Side-chain replacements in a minibinder against a halobacterial UspA domain

A site that combines a β-strand with neighbouring helices and loops poses a mixed chemical problem: backbone groups need hydrogen-bond partners, while the side chains around them range from oily to charged. The site considered here, on a UspA domain-containing protein from Halobacteria, placed valines, leucines and tyrosines beside several arginines. Structures and binding changes alike were computed rather than measured, with a prediction model scoring each variant's interface.

Target sequence: MTTHVLVPYDGSSAARAALEYACDRFSDDELTLLYVMEPMADYSRHRSFPGYRTEDQHSNERDKGEHVLESALETVPDDVSATTALAAGEPGDAIVRYADENAPSHVVIGSHGRDSVARYLLGSVAETVVRRSVVPVTVVRPTE

Starting minibinder, 82 residues: QNLFVPAGPNANKQSLESEDVKVTLMRDDDGNFVALTIDKKSVGEQTIKLLLSDTTLLTIYIERDPDTGKLRPRAEITELPN

In the starting model, the binder's third strand paired with the target through backbone hydrogen bonds from Val34, Leu36 and Ile38 to target Arg141, Val139 and Val137, respectively. Each step applied script-chosen replacements to the best binder so far, termed the reference, and was compared with it.

Step 1 introduced L36I/D39N/K40F into this strand. Leu36 had paired with target Val139, Asp39 had rested against target Pro136, and Lys40 had hydrogen-bonded to the backbone of target Val130, Arg131 and Ser133. Predicted affinity fell, and the variant could not be placed reliably. Phenylalanine cannot donate lysine's side-chain hydrogen bonds, a plausible cost, although the three replacements were not separated.

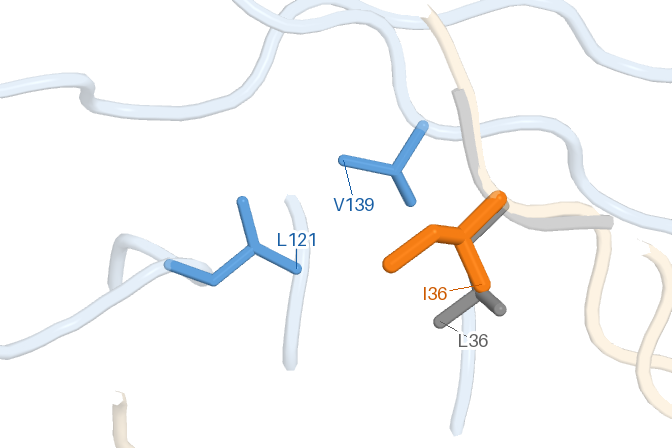
L36I beside target Leu121 and Val139, with the old side chain in gray, the new one in orange and target residues in blue. In every panel, a dashed line is a polar contact in that particular model; the text counts only contacts that most of the models share.

Step 2, T37F, replaced a strand threonine that had both touched and hydrogen-bonded to target Thr138. The variant ranked lower. Its binding geometry was uncertain, but exchanging a small hydroxyl-bearing side chain for a ring probably removed a useful polar contact.

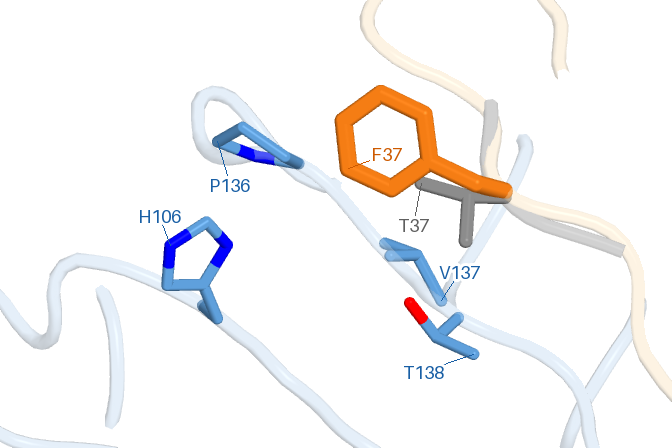
T37F with target His106, Pro136, Val137 and Thr138.

In step 3, F33V/L36K/L52P altered strand residue Leu36, opposite target Val139, and two loop residues that had contacted target Leu121. Phe33 had also lain against target Arg141. This design was far inferior by the score and had no dependable pose. Lost hydrophobic surface, a charge near nonpolar residues and proline's backbone constraint could each have contributed.

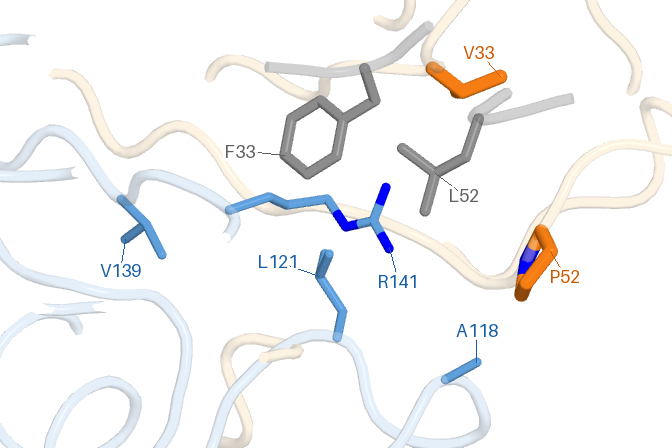
F33V and L52P laid onto the reference pose, near target Ala118, Leu121, Val139 and Arg141.

Step 4 made the single replacement L36Y, where leucine had bonded to target Val139 through its backbone. Predicted affinity was essentially unchanged, and the reference was kept. Tyr36 preserved the pairing and also leaned on Val139. Elsewhere, binder Phe33 gained a backbone hydrogen bond to target Arg141, and binder Pro73 reached target Leu122 and Glu127. The ring apparently fitted, but the added contacts brought no net advantage.

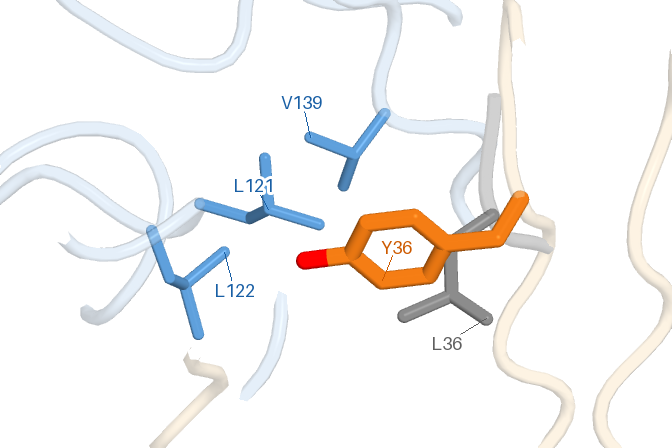
L36Y alongside target Leu121, Leu122 and Val139.

Step 5 combined A35S/T37I/I38W along the strand. Ala35 had sat against target Tyr21 and Val140, Thr37 had bonded to target Thr138, and the Ile38 side chain had met target Val130. The result was expected to be a much weaker binder, and no trustworthy complex emerged. Crowding by tryptophan and loss of the threonine hydroxyl were possible causes, though neither was isolated.

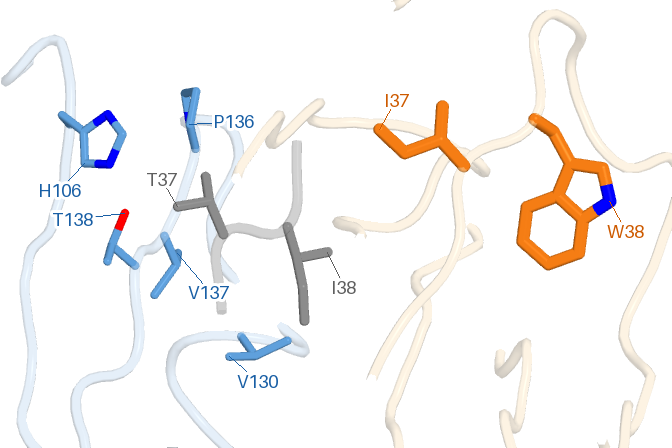
I38W and T37I laid onto the reference pose, with target His106, Val130 and Pro136 to Thr138.

Step 6 returned to the partner of target Thr138 with T37L. Predicted affinity fell, leaving the pose unresolved. Since an aliphatic side chain had now fared like an aromatic one, the likely problem was something they shared, namely greater bulk than threonine and no hydroxyl.

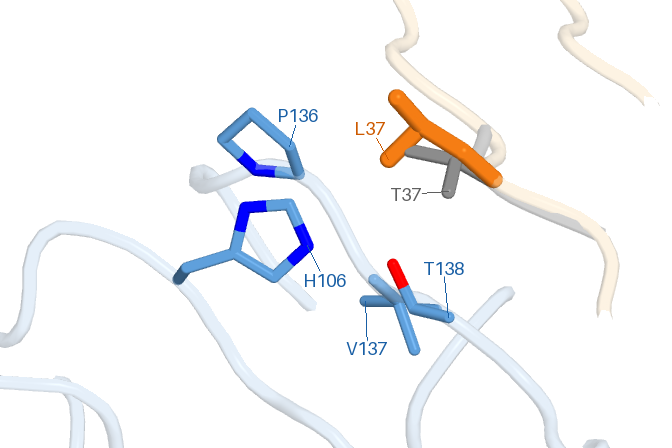
T37L near target His106, Pro136, Val137 and Thr138.

Step 7 comprised M26L/F33L/A35R. Met26, on the binder's second strand, had only grazed target Tyr21 and Arg25, while Phe33 had contacted target Leu121 and Arg141, and Ala35 target Tyr21 and Val140. The variant was inferior by the score, and its contacts could not be assigned. A long, charged arginine may have suited the largely nonpolar surface facing position 35 poorly, but the other replacements could also have mattered.

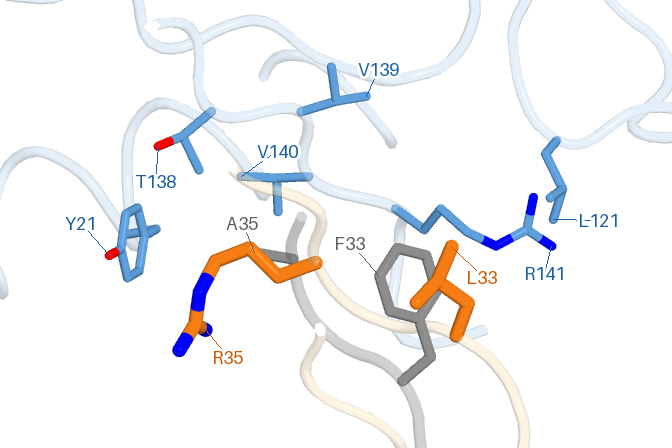
A35R and F33L among target Tyr21, Leu121 and Thr138 to Arg141.

In step 8, F33E/I38M/P73Y changed the binder's contacts with target Leu121 and Arg141 (Phe33), Val130 and Val137 (Ile38), and Arg131 (loop residue Pro73). It ranked lower and yielded no reliable placement. A carboxylate near a leucine, or a flexible methionine in place of strand-favoring isoleucine, might have been unfavorable.

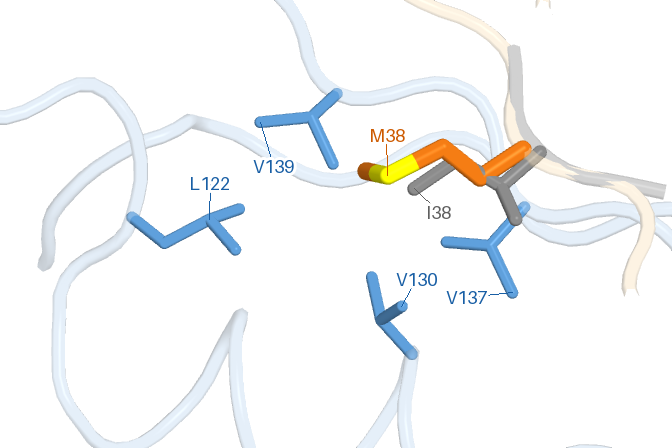
I38M with target Leu122, Val130, Val137 and Val139.

Step 9, M26T/P73K/I77Y, lay outside the pairing strand. Met26 had brushed target Tyr21 and Arg25, and loop residues Pro73 and Ile77 had touched target Arg131 and Tyr120, respectively. A weaker binder was predicted, with an uncertain pose. Repulsion between the new lysine and target Arg131 was one possible explanation among several.

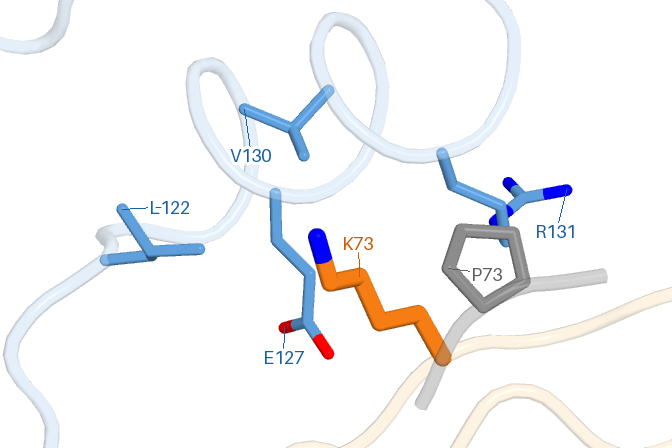
P73K near target Leu122, Glu127, Val130 and Arg131.

Step 10 applied A35F/R72D/P73W. Ala35 had faced target Tyr21 and Val140, and both Arg72 and Pro73 had lain against target Arg131. Predicted affinity fell, and the model settled on no clear arrangement. Any attraction between aspartate and the target arginine may have been outweighed by the difficulty of fitting two large rings.

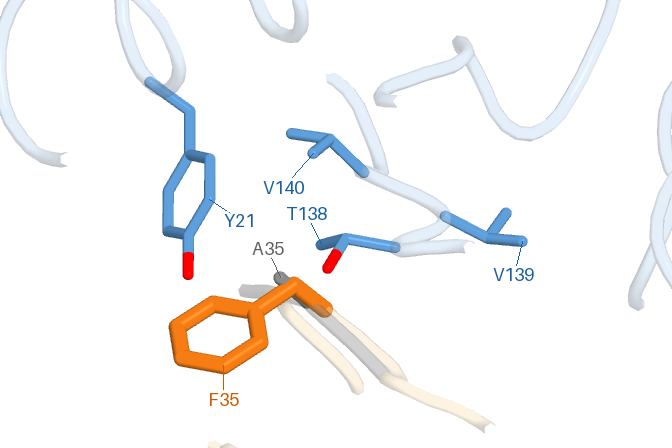
A35F facing target Tyr21, Thr138, Val139 and Val140.

Step 11 changed only the alanine beside target Tyr21 and Val140, through A35M. This variant was superior by the score and became the reference. Met35 kept both contacts and extended to target Thr138, suggesting that a flexible nonpolar chain could fill more of this surface. The pose also shifted: binder Gln46 met target Arg131 as Pro73 left it, and binder Phe33 withdrew from target Leu121.

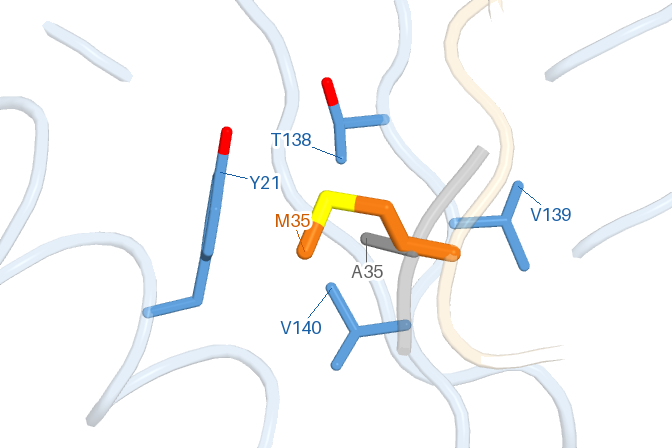
A35M facing target Tyr21, Thr138, Val139 and Val140.

Step 12, L50F, enlarged a loop residue that had made marginal contact with target Leu121 and Leu122. The design ranked lower. Phe50 found no lasting partner, and the binder moved. Phe33 reached both target leucines and Lys40 regained the backbone of target Ser133, but packing was lost between Thr37 and target Thr138 and between Gln46 and target Arg131. The cost therefore seemed indirect, and arose even though binder Lys13 moved away from the like-charged target Arg25.

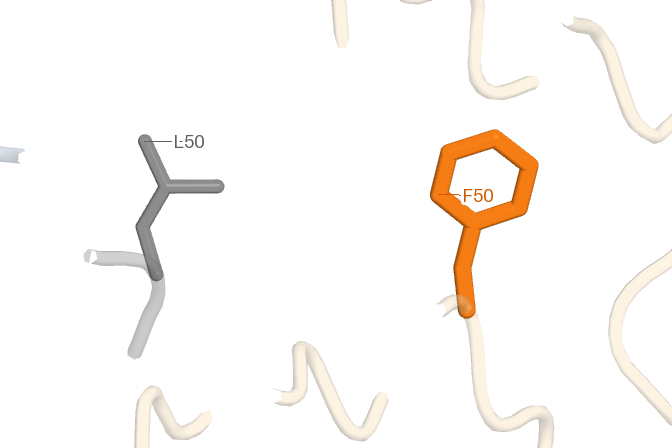
L50F with the earlier binder laid onto the new pose, and no target residue close enough to be drawn.

Step 13 introduced M35Y/L36A/K40I. Met35 had covered target Tyr21, Thr138 and Val140, Leu36 had paired with target Val139, and Lys40 had bonded to the backbone of target Val130 and Arg131. Predicted affinity fell sharply, and no credible pose remained. As in step 1, the lysine's amino group had been removed, although a rigid ring at position 35 or alanine's weaker strand preference at 36 could equally have contributed.

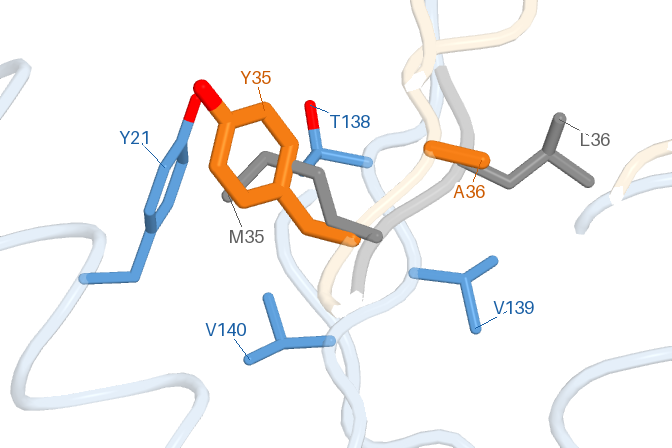
M35Y and L36A with target Tyr21, Thr138, Val139 and Val140.

In step 14, F33R/V34A/L51I replaced two partners of target Arg141, Phe33 by packing and Val34 by backbone pairing, along with a loop leucine that had skimmed target Arg119 and Leu121. The variant ranked about level with the reference and was not carried forward. Arg33 formed a salt bridge with target Glu20 and touched target Val140, while Ala34 kept the pairing. Ile51 lay against target Tyr120 and Leu121, with backbone hydrogen bonds to Tyr120 and Arg141, and binder Lys49 paired with target Leu122. These contacts did not explain the lack of change, although exposed salt bridges often contribute little.

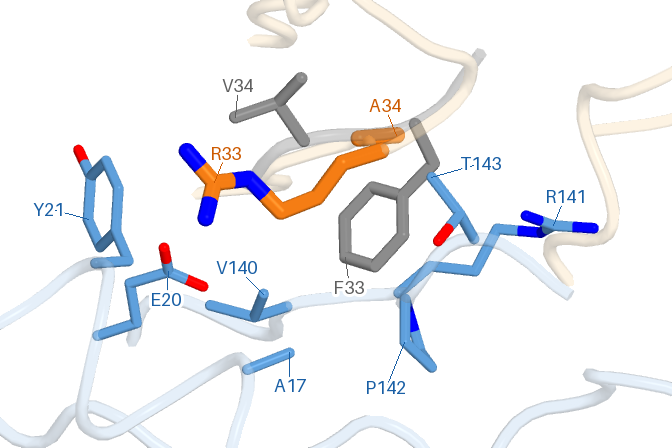
F33R and V34A near target Glu20, Tyr21, Val140 and Arg141, with the earlier binder laid onto the new pose.

Step 15 consisted of D39E/K49I/L51H. Asp39 had contacted target Pro136, loop residue Lys49 had rested on target Leu121, and Leu51 had lightly touched target Arg119 and Leu121. The design was markedly inferior by the score. Without a dependable pose the cause stayed unclear, but a longer acid at position 39 and a polar ring beside the target leucine were both candidates.

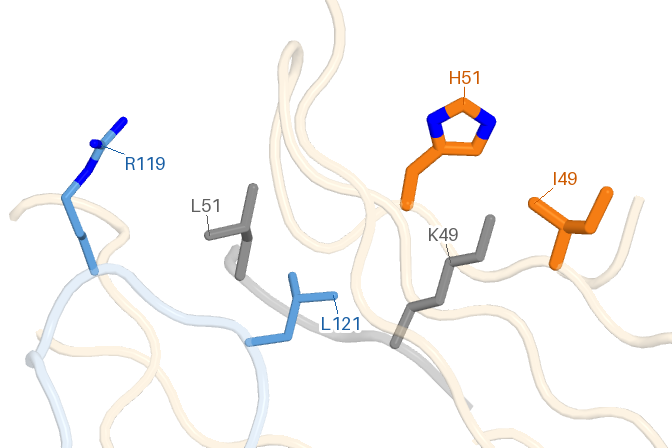
L51H and K49I laid onto the reference pose, beside target Arg119 and Leu121.

Step 16, A7E/M35A/S42E, added two glutamates and restored alanine where methionine had contacted target Tyr21, Thr138 and Val140. Of the two loop residues, Ala7 had lacked a steady partner and Ser42 had just reached target Val134. Predicted affinity rose, and this design became the reference. Ala35 retained target Tyr21 and Val140, binder Val34 gained contact with that tyrosine, and binder Lys49 paired with the backbone of target Leu122. Glu7 still had no steady partner and Glu42 only grazed Val134, so their direct contacts did not explain the gain. Added negative charge may have complemented the site's arginines at longer range.

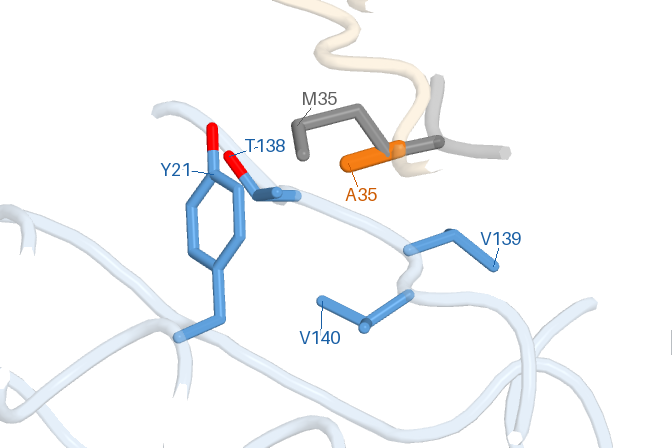
M35A facing target Tyr21, Thr138, Val139 and Val140.

Step 17 placed L36F at the strand position paired with target Val139. The variant was expected to be a far weaker binder. Phe36 kept the backbone bond and pressed against Val139, but the pose shifted. Binder Pro73 met target Val130 and Arg131 and Ala75 met target Leu122, whereas Ile38 and Gln46 lost target Val130 and Val43 lost target Arg132. Because tyrosine had been tolerated here in the starting design, ring size alone was an unlikely cause. The newer interface may have accommodated a ring less readily, or tyrosine's hydroxyl may have mattered.

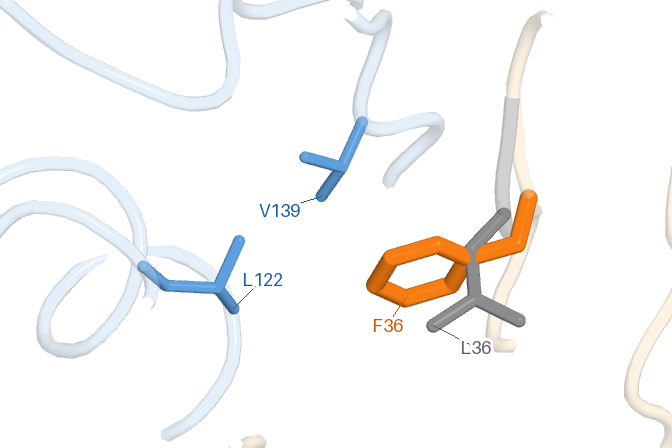
L36F alongside target Leu122 and Val139.

Step 18, T37M, replaced the threonine that had packed against and hydrogen-bonded to target Thr138. It ranked far lower. Met37 touched target His106 instead, and the binder shifted. Lys40 regained the backbone of target Ser133, but Val43 and Gln46 lost their contacts with target Val130 to Arg132. Together with steps 2 and 6, this suggested that position 37 was suited to a compact hydrogen-bonding side chain.

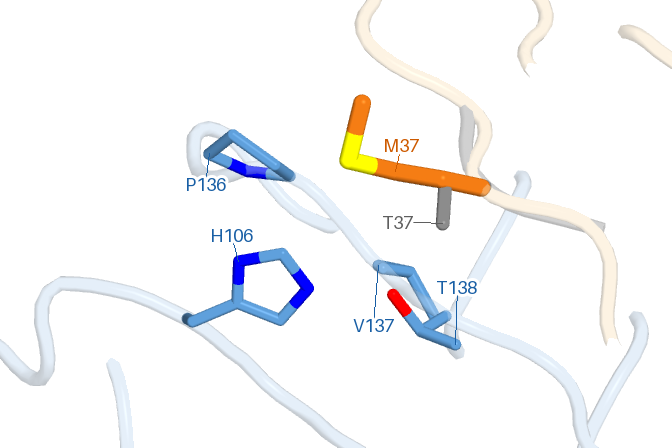
T37M with target His106, Pro136, Val137 and Thr138.

The best design overall was that of step 16: QNLFVPEGPNANKQSLESEDVKVTLMRDDDGNFVALTIDKKEVGEQTIKLLLSDTTLLTIYIERDPDTGKLRPRAEITELPN

It ranked far higher than the start and had a confidently predicted interface. Because position 35 had returned to alanine, it differed only by A7E/S42E, so the overall gain belonged to that pair, in unknown shares. Beyond the paired strand, binder Val43, Gln46 and Ile48 lay against target Val130 to Arg132, and Ile48 and Leu50 contacted target Leu122. Binder Lys49 and Leu51 paired with the backbone of target Leu122 and Tyr120, respectively, and binder Asp54 also hydrogen-bonded to that tyrosine.

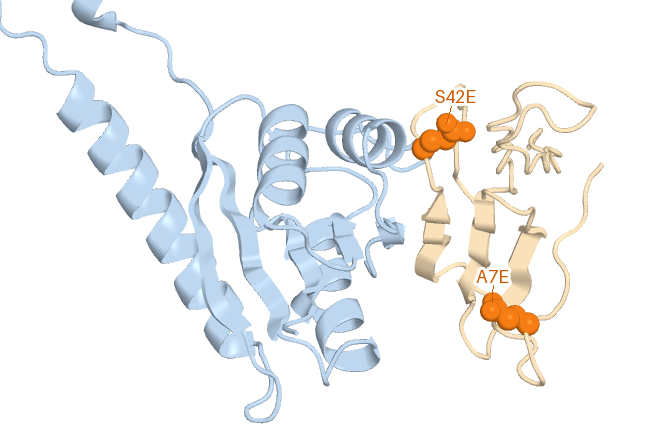
The whole final complex, with the target in pale blue, the binder in pale orange and side chains differing from the start as orange spheres.

Taken together, the predictions favored a binder strand at positions 34 to 38 paired with target Val137 to Arg141, supported by a loop running along target Tyr120 to Leu122. The clearest side-chain preference was for threonine at 37, opposite target Thr138. Alanine or methionine suited position 35, against target Tyr21 and Val140. A branched nonpolar residue at 38 and a lysine at 40 donating hydrogen bonds to the target backbone were present in every reference, although both were replaced only in combinations. The predictions also favored the glutamate pair at peripheral positions 7 and 42. They argued against larger nonpolar residues at 37 and, in the backgrounds tested, against phenylalanine at 36 or 50, where the binder shifted and gained contacts at the expense of existing ones.